Client: My target is translation initiation factor 1A from Candidatus Parvarchaeota, and my binder is an antibody Fv.

Target sequence: MTEVPMFRFPRNGEMLGYVTQMLGFGRMYVKCTDDKIRLCQVKGSFSRYLWINEGDIVLVKPWEIEHDKKADVLYKYRKNEWDSLRAKGYLKDNLLNGN

Starting design: VH: QVQLVQSGAEVKKPGSSVKVSCKASGGNAFLATIGWVRQAPGQGLEWVGSVALLDGETNYARKFQGRVTITADKSSNIAYMELTSLRFEDTAVYYCARVRVRAGPDIRGPGRLTLDVWGQGTTVTVSS VL: QSALTQPPSASGSPGQSVTISCTGTYNNVGGYDQVSWYQQHAGKVPKLMIFEVSKRPSGVPDRFSGSKSGNTASLTVSGLQAEDEADYYCSSHPSSSRNIVFGGGTKLTVL

Predicted structure:
Amino acid sequence: MTEVPMFRFPRNGEMLGYVTQMLGFGRMYVKCTDDKIRLCQVKGSFSRYLWINEGDIVLVKPWEIEHDKKADVLYKYRKNEWDSLRAKGYLKDNLLNGN
Amino acid sequence: QVQLVQSGAEVKKPGSSVKVSCKASGGNAFLATIGWVRQAPGQGLEWVGSVALLDGETNYARKFQGRVTITADKSSNIAYMELTSLRFEDTAVYYCARVRVRAGPDIRGPGRLTLDVWGQGTTVTVSS
Amino acid sequence: QSALTQPPSASGSPGQSVTISCTGTYNNVGGYDQVSWYQQHAGKVPKLMIFEVSKRPSGVPDRFSGSKSGNTASLTVSGLQAEDEADYYCSSHPSSSRNIVFGGGTKLTVL
Repeated sequence: MTEVPMFRFPRNGEMLGYVTQMLGFGRMYVKCTDDKIRLCQVKGSFSRYLWINEGDIVLVKPWEIEHDKKADVLYKYRKNEWDSLRAKGYLKDNLLNGN
Repeated sequence: QVQLVQSGAEVKKPGSSVKVSCKASGGNAFLATIGWVRQAPGQGLEWVGSVALLDGETNYARKFQGRVTITADKSSNIAYMELTSLRFEDTAVYYCARVRVRAGPDIRGPGRLTLDVWGQGTTVTVSS
Repeated sequence: QSALTQPPSASGSPGQSVTISCTGTYNNVGGYDQVSWYQQHAGKVPKLMIFEVSKRPSGVPDRFSGSKSGNTASLTVSGLQAEDEADYYCSSHPSSSRNIVFGGGTKLTVL
């Protein structure tokens, strides 16, 4: 039996964000649901072949130090996962329209 | 949509310094990474380095390390390139350009870099 | 001194096709698709014509095309026109670096 992929919802301290610009070396600017733009870096467990582009929706966890400015990228949502995010209330139009 | 406008021509003596500015405007200009490329008379294009306007992170070509300082004023969206200890061979047009990073084969690599928007160039002449 | 080698000149007559080569290494051309091409008319600023080997920015005519074989990238200009007379530079970067490297440039003459 093929294991069903676990859909990754935000937990305490995590939030969604919209990737506004790639910077290379696993770094990017992300506009988060709290309206802050953070310099984000991919977590070490992130697949090296799963590339992130501008316009992608990601899950981030802000750092304890520089909480408003820095975060780790934990997960990239595929396009078919966006409807589930909307249905659960995590993904709102203002995040996407804040391009 | 992003536009880059550079400071005017400079004439400098050997051993002095020059500081060229590049103002980014339009679109999401404050997020831009500004690269610097020079072109000596009759010569090709040569990479100098870059700065991210929002966070000030820099990158320098090895040839210029120690003589070049690239900075950003994030409140005005201006990048600066300062070259010290000028020599006659530093006579060139200095361009700024927006560095765009697109998907690469490895998320932890540099990505795929292009220079998609260019400033008008700043002529720097080093003469005695 | 350039890590990317281009012929210094190329020429063709109006309506012909001309191909300009850009030869590098596995690490900056052959193994990765990050070659770009820039057009520079005399006295003008460079303009991005091709990126990621074969992609055209909006507004660049489709008679400009790019390709790659082994460690050599190529820019092909078909249906050559007088305004295509310019210098053409390829660029790339090593797979581990944000430092852009340019080819030496090719002067394209329209006969």

How does it sit on the target?

Consultant: Mostly through CDR-H3. Every structure and binding verdict here comes from computation, not experiment. I number each chain sequentially and mark antibody residues VH or VL; unmarked residues are the target's.

VH Ile107 and VH Gly109 hydrogen-bond, backbone to backbone, with the target loops carrying Phe25, Gly26 and Arg48. VH Val101 lies against Met22 and Leu23, while VH Asp106 and VH Arg100 form salt bridges with Arg48 and Glu54, respectively. CDR-H1 and CDR-H2 cover a strand surface bearing Arg27, Tyr29 and Ile37, and CDR-L3 reaches Phe25.

Client: VH Arg108 rests against Val42 and Phe46 and hydrogen-bonds to the backbone of Lys43, Gly44 and Phe46. What happens to binding if we go with VH Arg108Gly?

Consultant: Predicted binding gets weaker. Glycine only grazes Phe25 and Gly26, and VH Asp106 and VH Ile107 lose their packing against Arg48. A large side chain here probably fills space along the target loop and steadies its neighbours. The starting design remains the current lead.

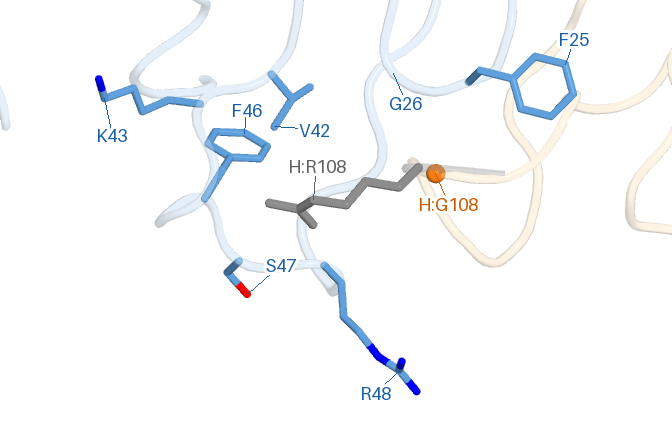
VH Arg108Gly, with the old side chain gray, the new residue orange, and target residues including Val42, Lys43 and Phe46 blue. The close-ups each come from a single predicted structure, whose polar contacts are dashed; the discussion ignores those that don't recur across predictions.

Client: VL His93, in CDR-L3, has no lasting contact with the target. Does VL His93Tyr cost us anything in binding?

Consultant: No cost; binding is predicted to hold. Tyrosine doesn't engage the target either, which probably explains it. We keep histidine.

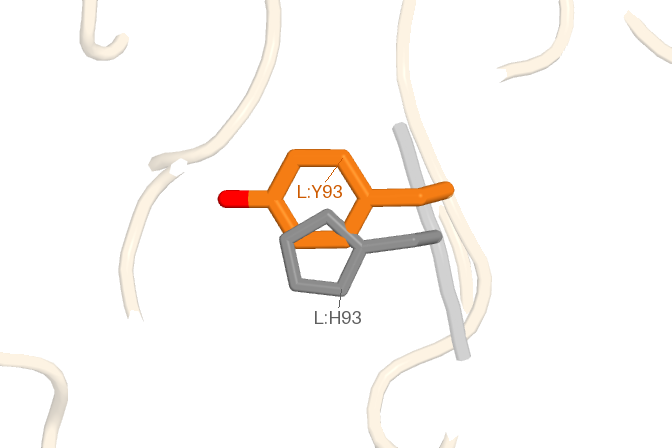
VL His93Tyr, with no target residue close enough to draw.

Client: VH Ile107 nestles against Val42, Arg48 and Ile52, with backbone hydrogen bonds to Gly26 and Arg48. Should I expect VH Ile107Leu to leave binding intact, or change it?

Consultant: Expect a change for the worse. Leucine keeps Val42 and Ile52 but meets Ser47 and Leu50 in place of Arg48, and its backbone pairs with Phe25 and Gly26. Some packing is gained nearby, but VH Asp55 loses its hydrogen bond to Tyr29, as does VH Arg108 to Lys43. Moving the side chain's branch point seems to reseat the loop, so isoleucine stays.

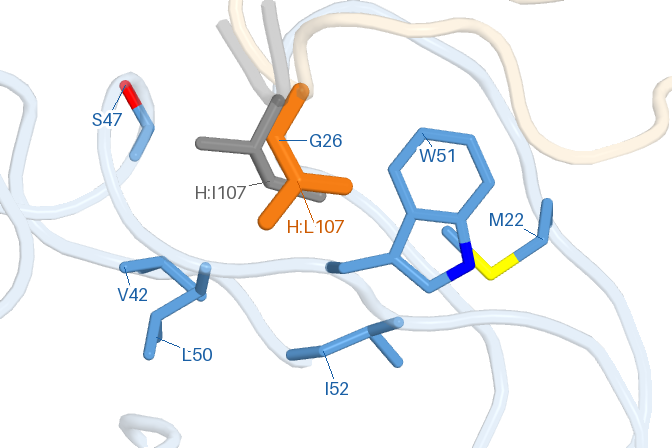
VH Ile107Leu among target residues including Val42, Ser47, Leu50 and Ile52.

Client: Back to VH Arg108 and its hydrogen bonds to the target loop. Further along CDR-H3, VH Leu113 and VH Thr114 make no stable contact. What happens with VH Arg108Phe, VH Leu113Arg and VH Thr114Ser together?

Consultant: Predicted binding improves, and this mutant becomes the current lead. VH Phe108 lies across Val42, Lys43, Gly44 and Arg48, VH Arg113 hydrogen-bonds to the backbone of Leu23, and VH Ser114 stays uninvolved. The ring plausibly supplies the bulk that glycine lacks while the new arginine adds an anchor, but I can't divide the credit.

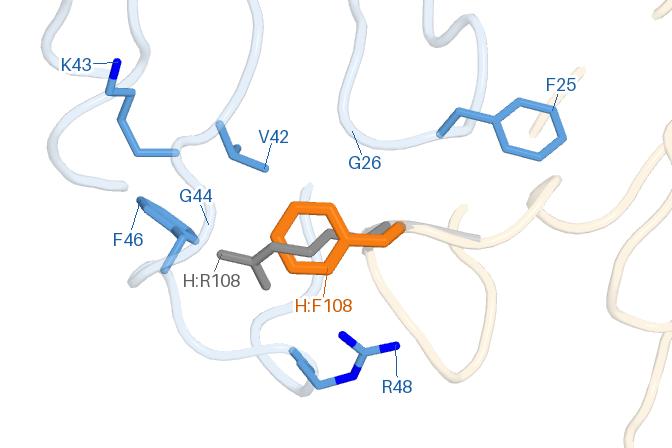
VH Arg108Phe beside target residues including Val42, Lys43, Gly44 and Arg48.

Client: VH Phe30, in CDR-H1, leans on Ile37. Does VH Phe30Gly cost us anything?

Consultant: No, modelled binding is about the same. The contact with Ile37 disappears, which suggests it contributes little. The current lead keeps its phenylalanine.

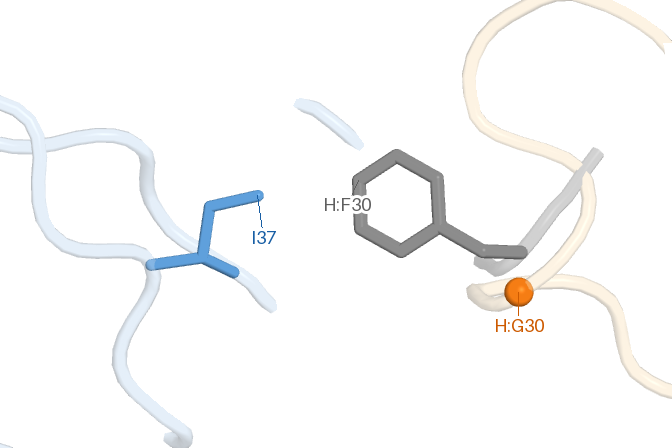
VH Phe30Gly next to target Ile37.

Client: In the current lead, VH Leu54 in CDR-H2 touches Tyr29, VH Asp106 pairs with Arg48, and VH Arg112 lies against Trp51. Should I expect VH Leu54Thr, VH Asp106Phe and VH Arg112Tyr to leave binding intact, or change it?

Consultant: Change it, for the worse, by the prediction. Threonine still touches Tyr29 and adds a hydrogen bond, but neither new aromatic finds a steady partner. Arg48 loses its salt bridge and its contacts with VH Ile107, and a salt bridge between VH Asp55 and Arg27 also goes. New packing at Gly26 and Ser47 apparently can't compensate. We adopt none of these substitutions.

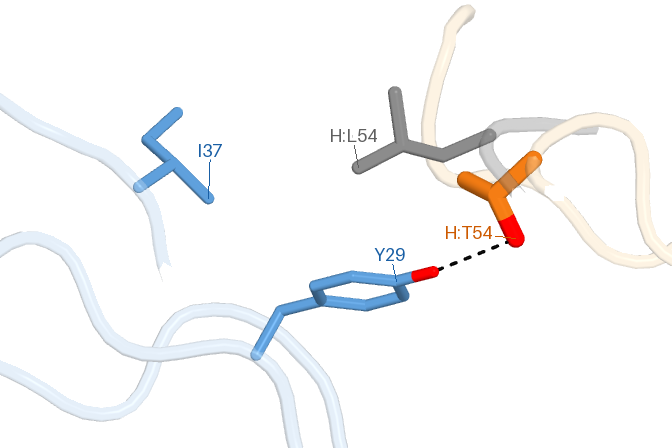
VH Leu54Thr with target Tyr29 and Ile37.

Client: In CDR-H3, VH Arg102 skims Asn53, while VH Ala103 sits against Trp51 and Asn53, with a backbone hydrogen bond to the latter. What happens if we combine VH Arg102Asp and VH Ala103Gly with VH Asp106Gly, at the partner of Arg48?

Consultant: Binding is predicted to weaken, so the current lead stands. VH Asp102 still skims Asn53, VH Gly103 keeps the hydrogen bond without the packing, and VH Gly106 only brushes Arg48 and Trp51. The salt bridges to Arg48 and Glu54 go, along with the backbone bond from VH Ile107 to Arg48. The glycines may also make the loop too flexible.

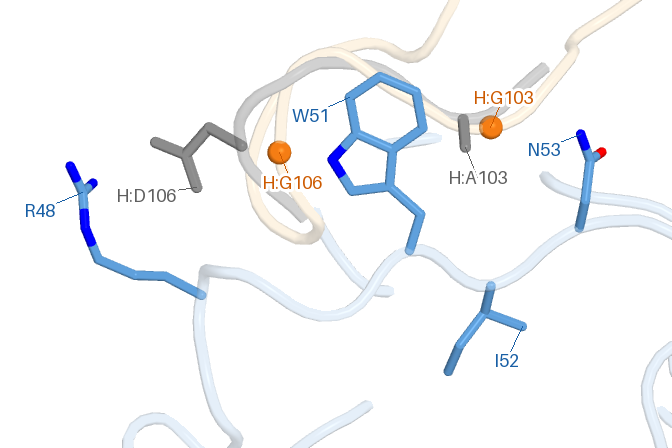
VH Ala103Gly and VH Asp106Gly with target Arg48, Trp51, Ile52 and Asn53.

Client: VL Gly31 and VL Gln34 in CDR-L1, and VL Pro57 in CDR-L2, have no settled target contacts. Do VL Gly31Asn, VL Gln34Arg and VL Pro57Ala cost us any binding?

Consultant: No, computed binding holds. The new residues don't engage the target either. VH Phe30 loses touch with Ile37, again suggesting that contact is dispensable. The current lead is unchanged.

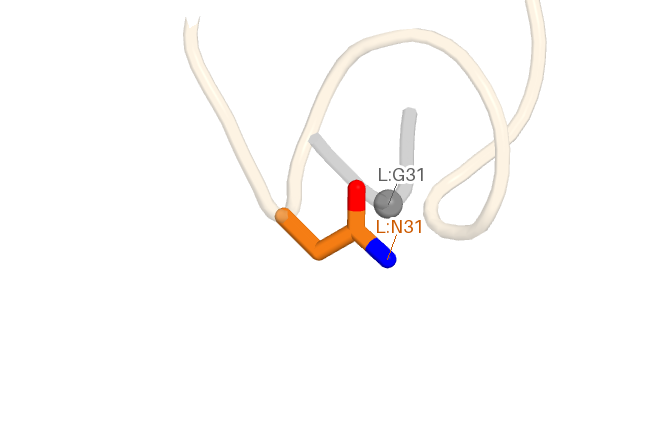
VL Gly31Asn, with no target residue near enough to show.

Client: VH Leu31 in CDR-H1 rests on Tyr29, VH Asp55 in CDR-H2 bonds with Arg27 and Tyr29, and VH Asp106 pairs with Arg48. Would VH Leu31Phe, VH Asp55Asn and VH Asp106Val leave binding intact, or change it?

Consultant: They change predicted binding for the worse. Phenylalanine spreads over Thr20, Gln21, Tyr29 and Ile37, and asparagine keeps the hydrogen bond to Tyr29, but valine has no steady partner. The salt bridges to Arg27, Arg48 and Glu54 vanish, as does the backbone bond from VH Ile107 to Arg48. Those polar losses probably outweigh the broader packing, and we pass on this mutant.

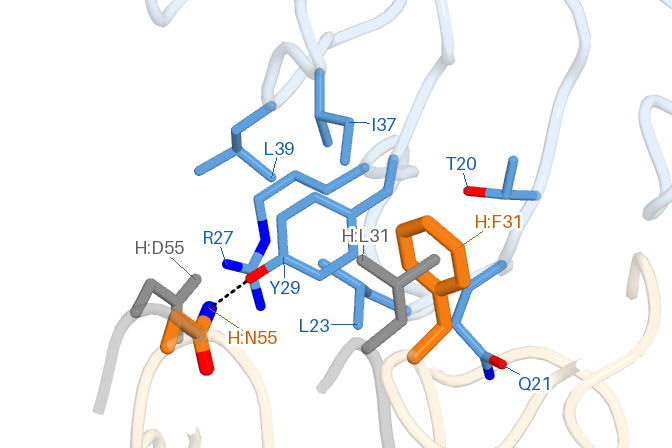
VH Leu31Phe and VH Asp55Asn with target residues including Gln21, Arg27, Tyr29 and Ile37.

Client: VH Pro105, in CDR-H3, makes only glancing contact with Arg48, Tyr49 and Trp51. What happens if we go with VH Pro105Glu?

Consultant: Modelled binding improves, making this the current lead. Glutamate merely brushes Arg48 and Tyr49, so the contacts don't explain the gain. A negative charge near Arg48 or release from proline's backbone constraint might help, but both are conjecture.

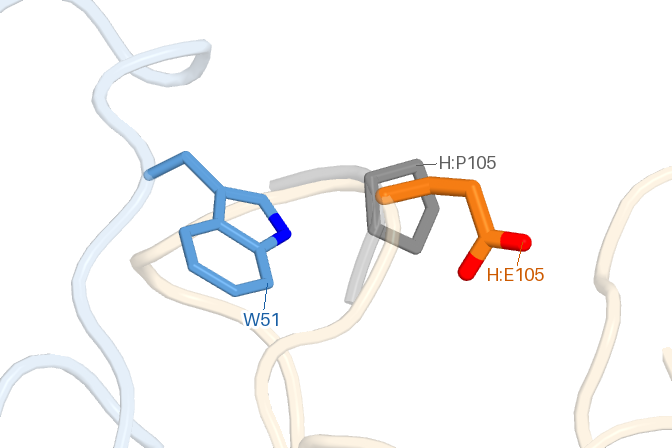
VH Pro105Glu near target Trp51.

Client: VH Leu31 now touches Tyr29 and Ile37, with a backbone hydrogen bond to Gln21. VH Val101 sits on Met22 and Leu23, and VH Glu105 grazes Arg48 and Tyr49. Do VH Leu31Val, VH Val101Ile and VH Glu105Asp cost us anything?

Consultant: Yes, a great deal of predicted binding is lost. VH Val31 touches Gln21 and Tyr29 but lacks the hydrogen bond and the Ile37 contact, while the other positions keep their partners. Such modest differences don't account for so large a drop, and I can't single out a culprit. We keep the current lead.

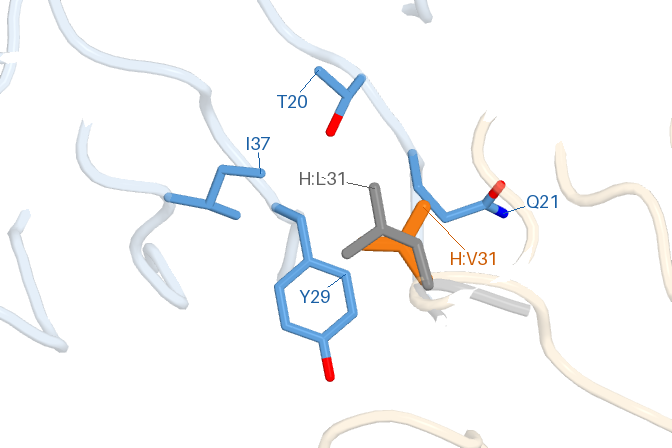
VH Leu31Val with target Thr20, Gln21, Tyr29 and Ile37.

Client: Take VH Leu31 alone, with those same contacts to Gln21, Tyr29 and Ile37. Should I expect VH Leu31Ile to leave binding intact, or change it?

Consultant: Expect it to stay intact. Isoleucine gives up Ile37 but retains Tyr29 and the bond to Gln21. That suggests neither losing Ile37 nor branching close to the backbone, as valine also does, is enough to explain the previous drop. Leucine stays.

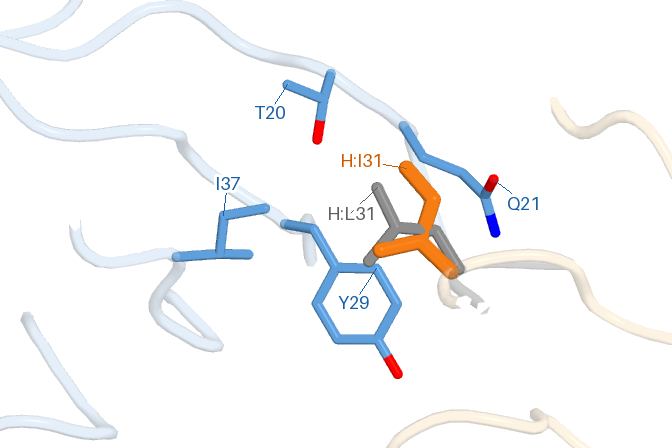
VH Leu31Ile with target Thr20, Gln21, Tyr29 and Ile37.

Client: VH Glu57 in CDR-H2 forms a salt bridge with Arg27. In CDR-L3, VL Ser96 grazes Phe25, and VL Arg98 lies against Phe25, close to the likewise positive Arg27. What happens with VH Glu57Ile, VL Ser96Asn and VL Arg98Pro?

Consultant: Binding is predicted to improve, and all three enter the current lead. Isoleucine only skims Arg27, asparagine still grazes Phe25, and proline keeps the packing against that ring without a charge. Relieving repulsion near Arg27 may more than repay the lost salt bridge, though no mutant isolates that effect.

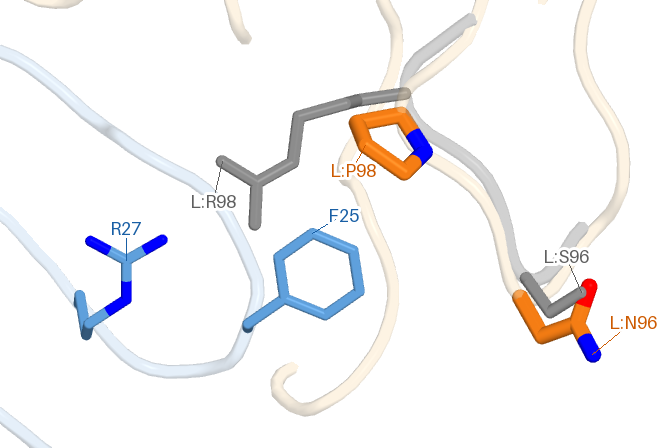
VL Arg98Pro and VL Ser96Asn with target Phe25 and Arg27.

Client: In CDR-H3, VH Ala103 meets Trp51 and Asn53, VH Asp106 holds Arg48, and VH Pro110 rests on Phe25. Do VH Ala103Leu, VH Asp106Leu and VH Pro110Ile cost us any binding?

Consultant: Yes, the predicted loss is large. This mutant can't be placed reliably on the target, so I have no new contacts to describe. Crowding at the alanine's site, the missing charge and the loss of proline's rigidity are all possible causes. The current lead stands.

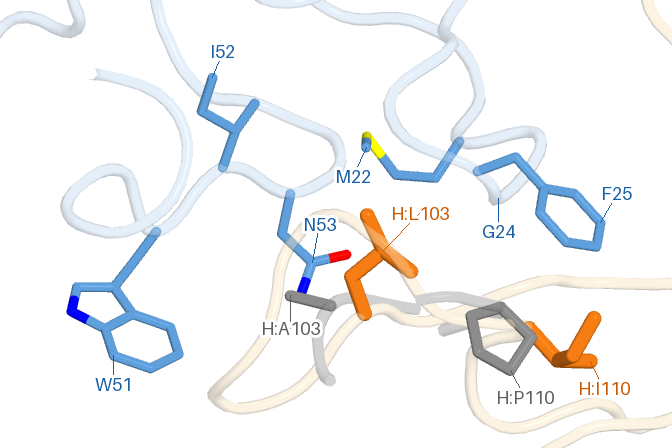
VH Ala103Leu and VH Pro110Ile with target residues including Phe25, Trp51 and Asn53.

Client: VH Asp55 hydrogen-bonds to Tyr29 and VH Arg113 to the backbone of Leu23, while VH Ser114 has no regular partner. Should I expect VH Asp55Val, VH Arg113Leu and VH Ser114Thr to leave binding intact, or change it?

Consultant: Expect a change for the worse. Valine touches Tyr29 but can't hydrogen-bond through its side chain, and the restored leucine and threonine make no stable contact. Losing either hydrogen bond could be responsible. None of these is carried forward.

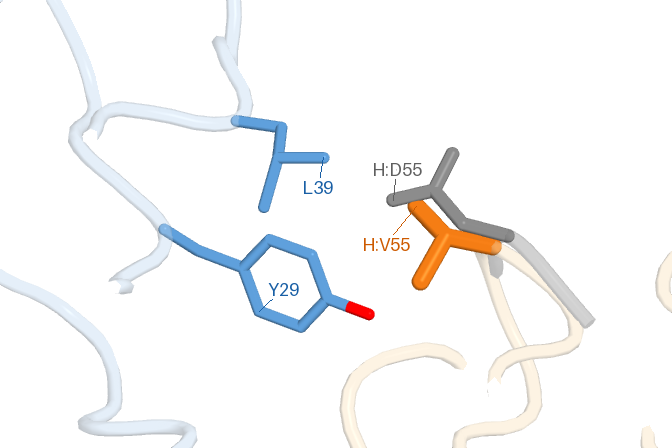
VH Asp55Val with target Tyr29 and Leu39.

Client: Which design comes out best overall?

Consultant: The current lead, which has a confidently modelled interface and is predicted to bind far better than the start. It carries VH Glu57Ile, VH Pro105Glu, VH Arg108Phe, VH Leu113Arg, VH Thr114Ser, VL Ser96Asn and VL Arg98Pro.

Its sequence: VH: QVQLVQSGAEVKKPGSSVKVSCKASGGNAFLATIGWVRQAPGQGLEWVGSVALLDGITNYARKFQGRVTITADKSSNIAYMELTSLRFEDTAVYYCARVRVRAGEDIFGPGRRSLDVWGQGTTVTVSS VL: QSALTQPPSASGSPGQSVTISCTGTYNNVGGYDQVSWYQQHAGKVPKLMIFEVSKRPSGVPDRFSGSKSGNTASLTVSGLQAEDEADYYCSSHPSNSPNIVFGGGTKLTVL

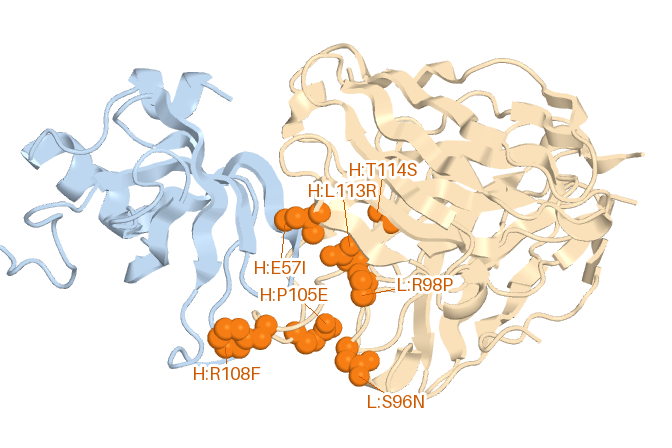
The whole final complex, with the target pale blue, the binder pale orange, and side chains that differ from the start as orange spheres.

Client: So what does this target want from a binder?

Consultant: The predictions favor a CDR-H3 whose backbone pairs with Phe25, Gly26 and Arg48, with isoleucine at VH 107 and a large side chain, such as phenylalanine, at VH 108. Glutamate beats proline at VH 105. Aspartate seems preferred at VH 106, facing Arg48: every mutant replacing it fares worse, though each has other substitutions too. The best design also keeps the compact, nonpolar VH Val101, VH Ala103 and VH Pro110 against Met22, Trp51 and Phe25, respectively.

Around that core, combined substitutions point to hydrogen-bonding side chains at VH 55 and VH 113, for Tyr29 and the Leu23 backbone, and an uncharged residue at VL 98. Contact with Ile37 appears optional, and the light-chain substitutions away from the interface offer no predicted gain.

The predictions argue against stripping side chains from the centre of CDR-H3, trading the hold on Arg48 for hydrophobic bulk and, more tentatively, placing positive charge beside Arg27. Don't assume a conservative substitution is safe, either: even leucine for isoleucine at VH 107 weakens modelled binding.